The starting design was an 86-residue helical minibinder that laid its first and third helices against the helices of a bacterial coiled coil domain-containing protein. All structures and effects described here were computed from a structural model, so they are plausible predictions that no measurement has verified.

Target sequence: MNDIELYLKTKQAQLNEYEGKLKELKSSLSPTDAKANAELDERIKTVETKLEDGKSKLEALSKATKEELDAHKKAIDESFQAIYTHLAMS

Starting binder sequence: SLRKEIIAELNSLKSRLWKLVDELEDPNVDLKAVAKEFKKVEKEIKKTAKRIKKSPLRSDKHVNNLLKKAENGAKGTKEFIELKAQ

Modelled complex:
């Protein structure tokens, strides 16, 4: 497995983990606490947006030229760090 | 009460971390300013952790869960700052 294939496989595994954590976060919604739900819903929407951005960036890497690979990897790493950190403190 | 005060402080610290993460996503981020604010937040989290440990709240499940989330958020924010600095 070459370096790009390993990187892509690793990032896909991270996306799967993040989607699982998002599902967990959604399960925290209370039927009776509208203020808590409003804040949690805002955090959920932020994570959903960042997940879609991360998926798009990962797809773009698969189509990138070899000359563009480092820039795409850096953007993906930053996107995934943002997703992880938002989930970790939610 | 102490419990209410600590919960409010932990939520405030999480909000400050959330803001720093959003700033770090900006390609034009002032990394020095973010790192300076992060050090302040990190110090306050450690201070709050000590207050919890020295009080009856050390066994409070909700308070410790909030503390863990703040600590995990700080770890993630620090890693983001390091990534930006590369």
């Amino acid at each position: 497995m070459n370096d790009i294939e390993l990187y892509l496989k690793t990032k896909q595994a991270q996306l799967n983990e993040y989607e699982g954590k998002l599902k967990e976060l959604k399960s925290s919604l209370s039927p009776t606490d509208a203020k808590a739900n409003a804040e949690l819903d805002e955090r959920i929407k932020t994570v959903e947006t960042k997940l879609e951005d991360g998926k798009s960036k990962l797809e773009a890497l698969s189509k990138a030229t070899k000359e563009e690979l480092d820039a795409h990897k850096k953007a993906i790493d930053e996107s995934f760090q943002a997703i992880y950190t938002h989930l970790a403190m939610s | 009460s102490l419990r209410k005060e600590i919960i409010a402080e932990l939520n405030s610290l999480k909000s400050r971390l959330w803001k720093l993460v959003d700033e770090l996503e900006d390609p034009n981020v002032d990394l020095k300013a973010v790192a300076k604010e992060f050090k302040k937040v990190e110090k306050e989290i450690k201070k709050t952790a000590k207050r919890i440990k020295k009080s009856p709240l050390r066994s409070d499940k909700h308070v410790n869960n909030l503390l863990k989330k703040a600590e995990n958020g700080a770890k993630g924010t620090k890693e983001f700052i390091e990534l930006k600095a590369q």

On binder helix 1, W18 lay against target R43, T46, H86 and M89, L17 against M89, and V21 against A82, T85 and H86. Around them, binder K14 hydrogen-bonded to the target backbone at M89, D22 bonded to target H86, and E25 formed a salt bridge with target K50. Helix 3 ran from binder K69 and N72, which met target residues A88 to S90, past G76 and E79 near target Q81, to F80, L83 and K84, which gathered around target E78. Each mutant was made from the best design so far, called the parent.

The first mutant, G73->D in binder helix 3, was predicted to be severely damaging. The glycine had only grazed target T85 and M89, and with aspartate there the binder could no longer be placed with confidence. The helices probably approached too closely at this point to admit a side chain, and burying a carboxylate would have added to the cost.

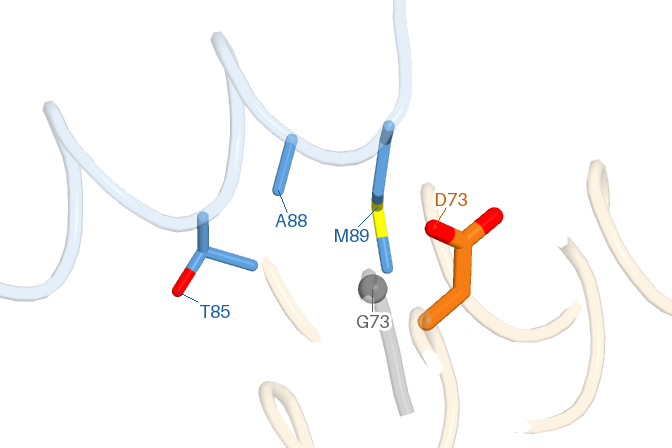
G73->D near target T85, A88 and M89, with the old residue in gray, the new one in orange and the target residues in blue. Only one of the repeated predictions is pictured each time, with dashes for its possible hydrogen bonds; the text counts only contacts that most of the models share.

K84->R, toward the end of the same helix, was predicted to be tolerated but brought no gain, so the lysine stayed. Arginine rested against target E78 and formed a salt bridge with it, just as lysine had. Either long, positive side chain seemed able to serve this acidic patch.

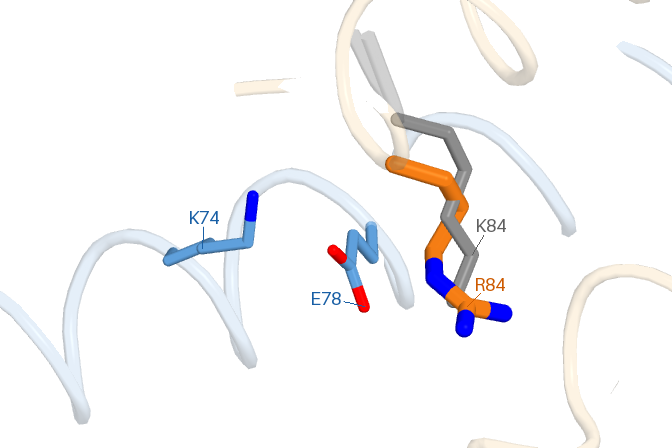
K84->R with target K74 and E78.

With G76->N, the modelled interface deteriorated. The glycine backbone had hydrogen-bonded to target Q81 and T85; asparagine kept the bond to Q81 and leaned on Y84 and T85 instead. Binder N72 also came away from target A88, although binder Q86 gained a backbone hydrogen bond to target K74. The added bulk may have shifted helix 3 out of its close fit.

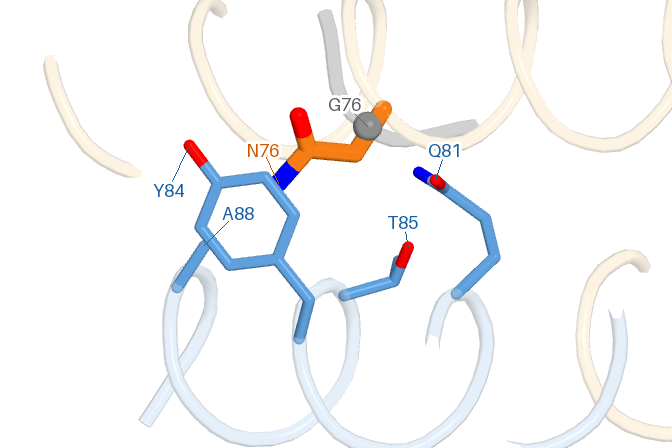
G76->N among target Q81, Y84, T85 and A88.

The replacement D22->E in helix 1 was predicted to be advantageous, and this mutant became the parent. Aspartate had hydrogen-bonded to target H86, whereas glutamate only brushed T46, K50 and H86, and binder E25 took up a bond to the histidine. The longer acid may have let this polar cluster settle more comfortably, but its own contacts did not explain the gain.

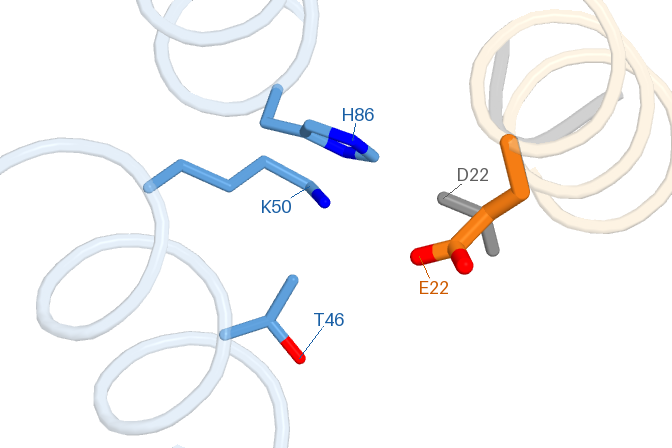
D22->E beside target T46, K50 and H86.

Q86->W, at the binder's C-terminus, was predicted to destabilize the complex. Glutamine had made only glancing contact with target K74. Tryptophan bonded to that lysine through its backbone, which made no use of the large ring, while far along the interface binder L17 lost its packing against target M89. That loss may have outweighed the new bond, though how the terminus caused it was unclear.

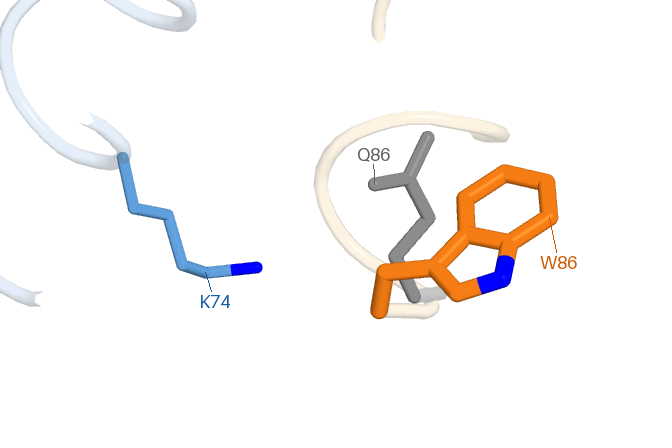
Q86->W next to target K74.

The modelled interface was essentially unchanged by K14->I in helix 1, and the replacement was not kept. Lysine's hydrogen bond to the backbone of target M89 gave way to nonpolar contact with the same residue. In this parent, that appeared to be an even trade.

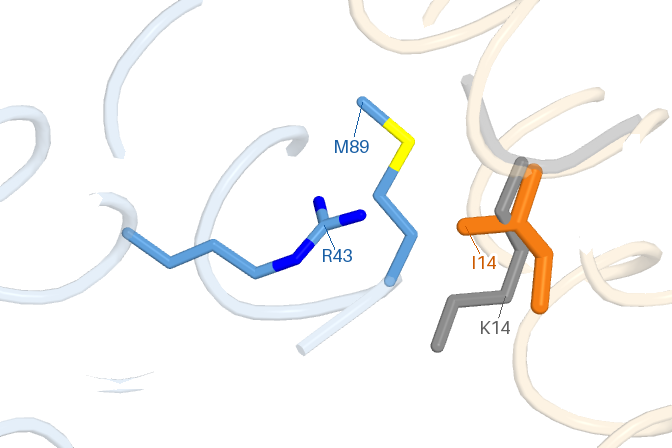
K14->I with target R43 and M89.

One residue along, S15->N was predicted to be neutral, leaving the parent as it was. Serine and asparagine both lay at the fringe of target R43, so exchanging one small polar side chain for another added no firm interaction.

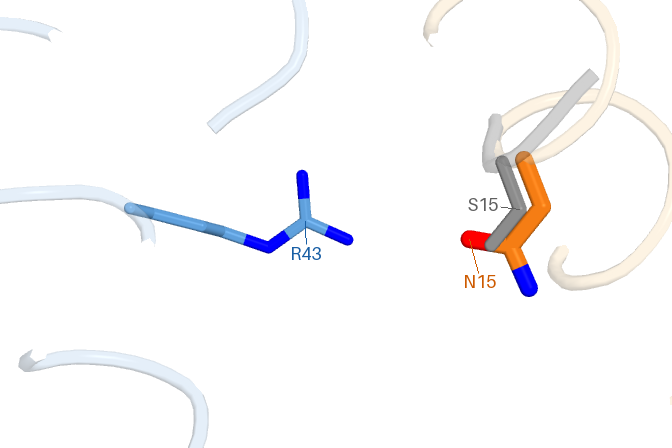
S15->N beside target R43.

W18->Y was predicted to be tolerated, without an advantage that would carry it forward. Tryptophan had covered target R43, T46, H86 and M89. Tyrosine kept the packing against R43 and M89 and added hydrogen bonds to R43 and the M89 backbone, while binder V21 lost contact with target A82. The new polar bonds plausibly made up for the smaller aromatic surface.

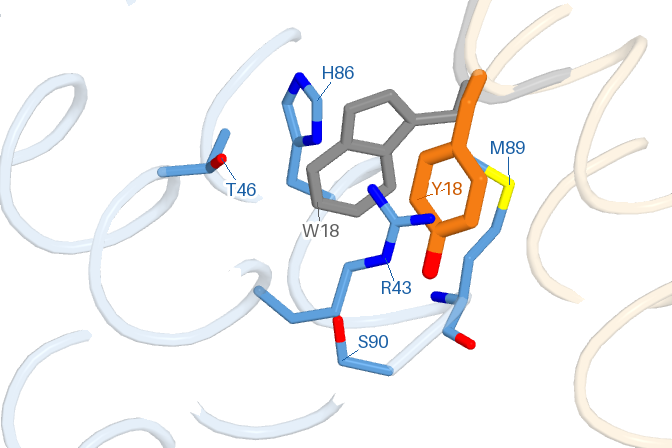
W18->Y among target R43, T46, H86, M89 and S90.

G73->Y made the modelled interface deteriorate sharply. Where glycine had sat in light contact with target T85, A88 and M89, tyrosine left no reliable arrangement of the two chains. Since an uncharged ring fared as badly as aspartate, lack of room was a likelier cause than charge alone.

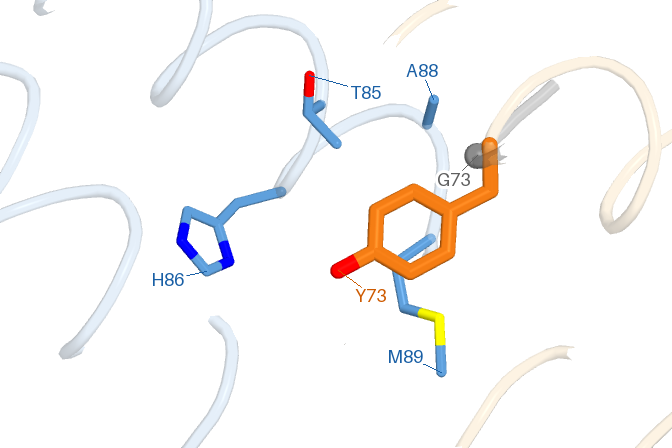
G73->Y with target T85, H86, A88 and M89.

E25->M in helix 1 was predicted to stabilize the complex greatly, and it joined D22->E in the parent. Glutamate had contacted target K50 and A82, with a salt bridge to the lysine and a hydrogen bond to H86. Methionine instead lay against target S79 and A82, small residues that can accommodate a flexible, nonpolar side chain.

The polar partners were not abandoned: binder E22 now made the salt bridge to target K50 and the hydrogen bond to H86, and binder S15 gained a bond to target R43. The benefit probably came from this division of labour, in which one acid served both polar partners and its neighbour supplied packing. Methionine was not tried alongside the original D22, so its dependence on the longer acid remained open.

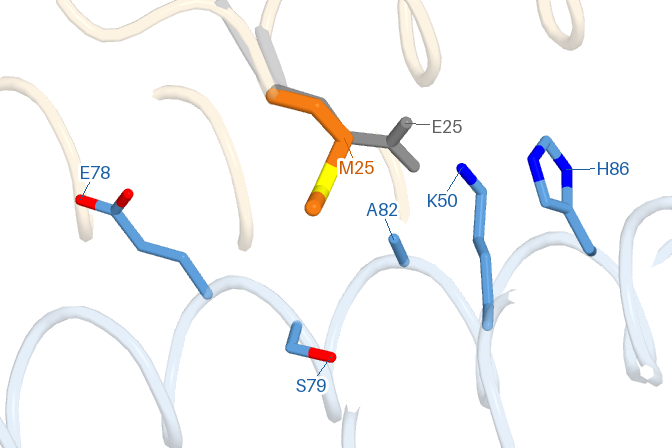
E25->M among target K50, E78, S79, A82 and H86.

Replacing the binder's own lysine in helix 2, K50->R, made no appreciable difference to the prediction and was not retained. Neither side chain held a persistent contact with the target, consistent with a position outside the binding face.

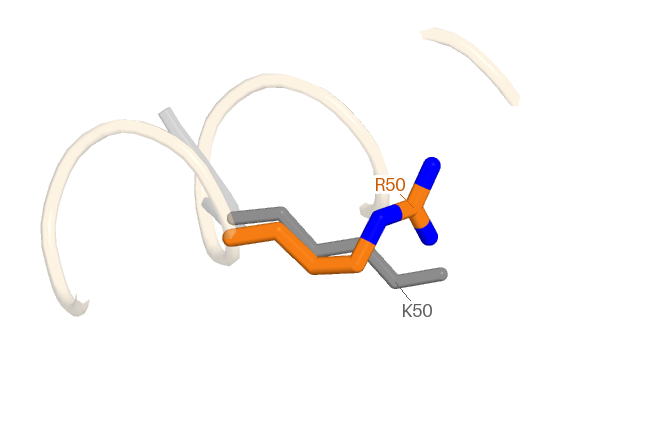
K50->R on the binder, with no target residue near enough to be drawn.

K14->I, made now in the parent carrying M25, was predicted to be damaging. As before, isoleucine exchanged the hydrogen bond to the backbone of target M89 for packing against that residue. It also removed a positive charge close to target R43, which might have been expected to help. The contacts did not explain why the result differed this time, but it showed that a neutral replacement need not stay neutral once the parent changes.

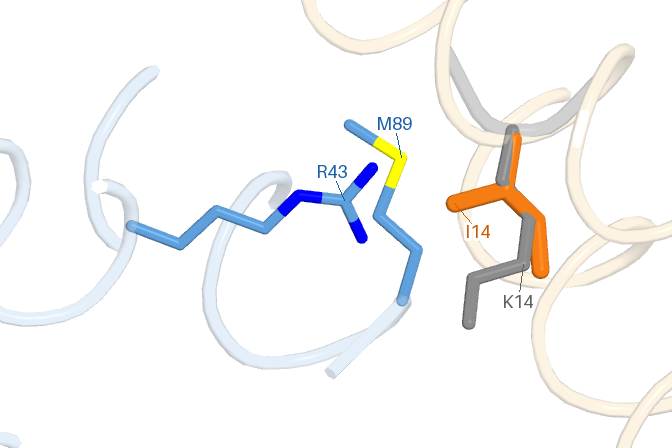
K14->I beside target R43 and M89.

K14->L was predicted to be tolerated, though it did not displace the parent. Leucine also traded the backbone hydrogen bond for packing against target M89, and binder S15 lost its bond to target R43. Losing lysine's hydrogen bond was therefore unlikely to be the whole problem with isoleucine, whose branching near the backbone may have suited this helix less well in the current parent.

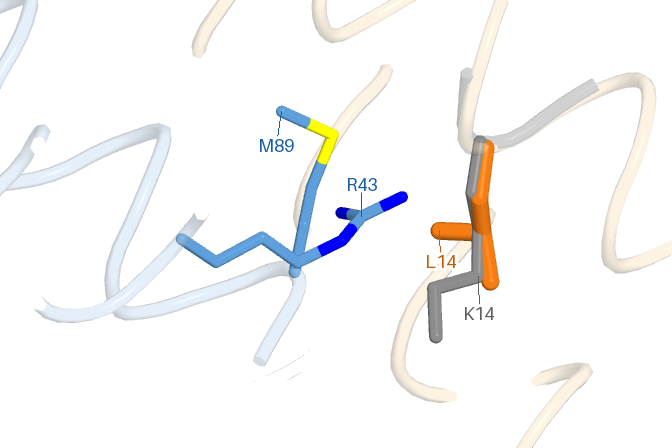
K14->L with target R43 and M89.

A large deterioration of the modelled interface followed K69->I in helix 3. Lysine had stretched across target M89 and S90, but isoleucine reached only M89. The disturbance spread to both contacting helices: binder K14 and S15 lost their hydrogen bonds to target M89 and R43, respectively, and binder N72 left target A88. Lysine's reach, and perhaps its charge near the target's C-terminus, seemed to hold this end of the interface together.

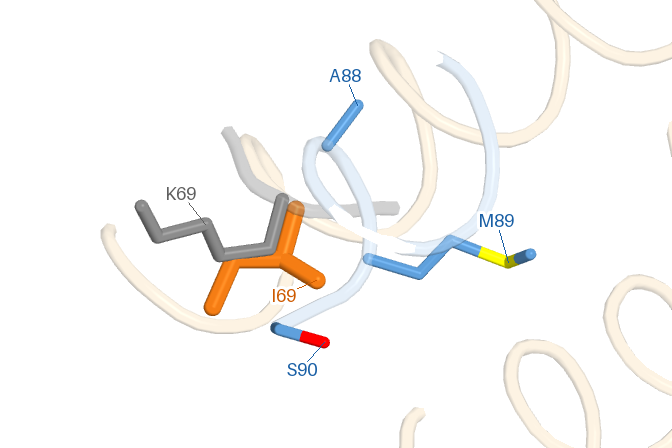
K69->I near target A88, M89 and S90.

G73->I was predicted to be strongly destabilizing. Glycine's faint contact with target T85 and M89 again gave way to a complex that could not be modelled confidently. Acidic, aromatic and aliphatic side chains had now all behaved alike, suggesting that the value of this glycine lay in the space it left free.

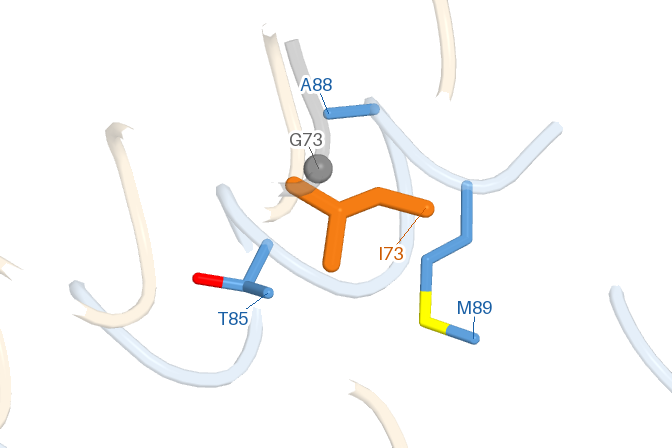
G73->I with target T85, A88 and M89.

With K14->N the modelled interface neither improved nor deteriorated, and lysine was retained. Asparagine preserved the hydrogen bond to the backbone of target M89 and bonded to R43, where lysine had presented a like charge. However, binder S15 lost its own bond to that arginine, so the interaction may simply have moved from one residue to its neighbour.

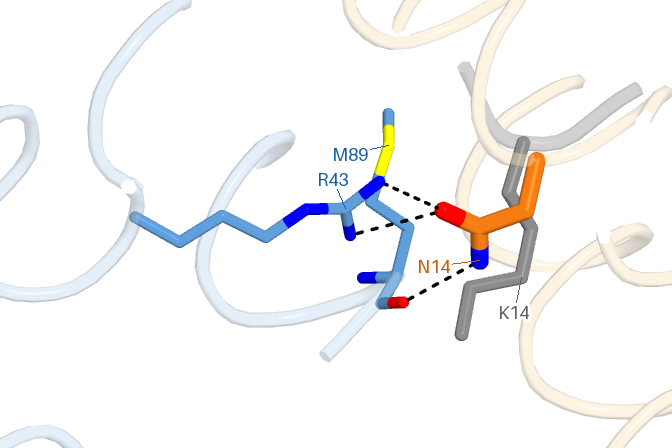
K14->N alongside target R43 and M89.

V21->S in helix 1 was predicted to destabilize the complex. Valine had fitted against target A82, T85 and H86, whereas serine only skimmed T85, H86 and M89. Binder M25 also lost contact with target S79, and binder S15 its bond to target R43. A small polar side chain probably left the centre of the interface underfilled and loosened the residues on either side.

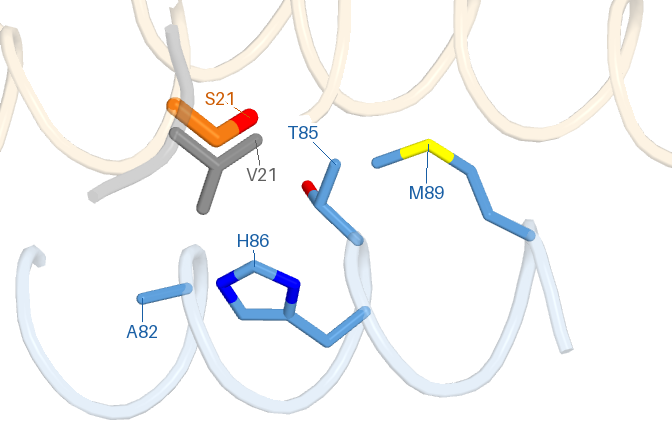
V21->S among target A82, T85, H86 and M89.

The mutant W18->M was predicted to be highly damaging. Methionine still touched target R43, H86 and M89 but no longer reached T46. Binder V21 and E22 both lost their packing against target H86, and binder S15 lost its bond to R43. Given that tyrosine had been tolerated, albeit in an earlier parent, the site appeared to need a broad, rigid ring more than hydrophobicity alone.

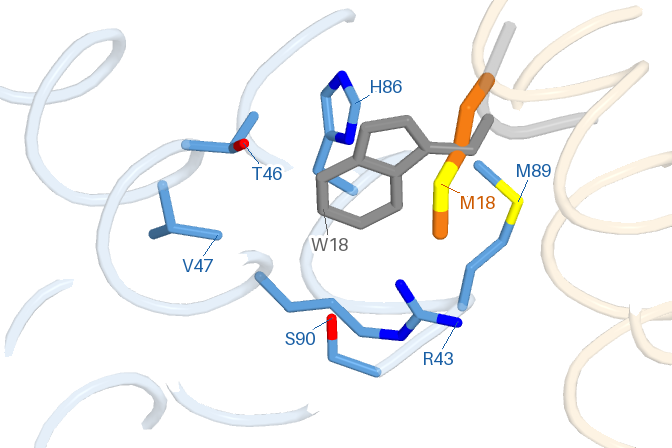
W18->M among target R43, T46, V47, H86, M89 and S90.

The best design overall carried D22->E + E25->M. Its interface was modelled with confidence and was predicted to be greatly improved over that of the starting design.

Final binder sequence: SLRKEIIAELNSLKSRLWKLVEELMDPNVDLKAVAKEFKKVEKEIKKTAKRIKKSPLRSDKHVNNLLKKAENGAKGTKEFIELKAQ

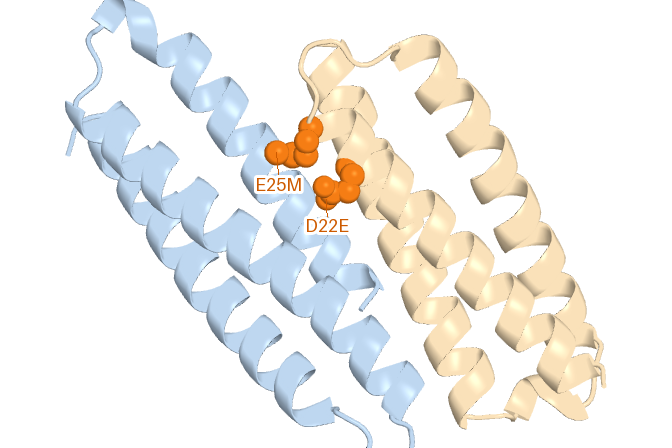
The whole final complex, with the target in pale blue, the binder in pale orange and the side chains from D22->E + E25->M as orange spheres.

Taken together, the predictions favored a binder that covered the target's C-terminal helix with nonpolar side chains and placed polar partners along the edges. On binder helix 1, that meant an aromatic ring at position 18 against target R43 and M89, valine at 21 over A82, T85 and H86, and methionine at 25 against S79 and A82. Beside that methionine, glutamate at binder position 22 served target K50 and H86. Binder positions 14 and 15 were more permissive, although isoleucine at 14 was unfavorable once M25 was present.

On binder helix 3, the predictions favored glycine at 73 and 76, where the chain passed close to target T85, lysine at 69 reaching target M89 and S90, and either lysine or arginine at 84 opposite target E78. Binder L17, N72, E79, F80 and L83 also made contacts but were never varied. The changes to avoid were, above all, a side chain at 73, isoleucine for the long lysine at 69 and loss of the ring at 18, followed by added bulk at 76, a small polar residue at 21 and tryptophan at the binder's C-terminus.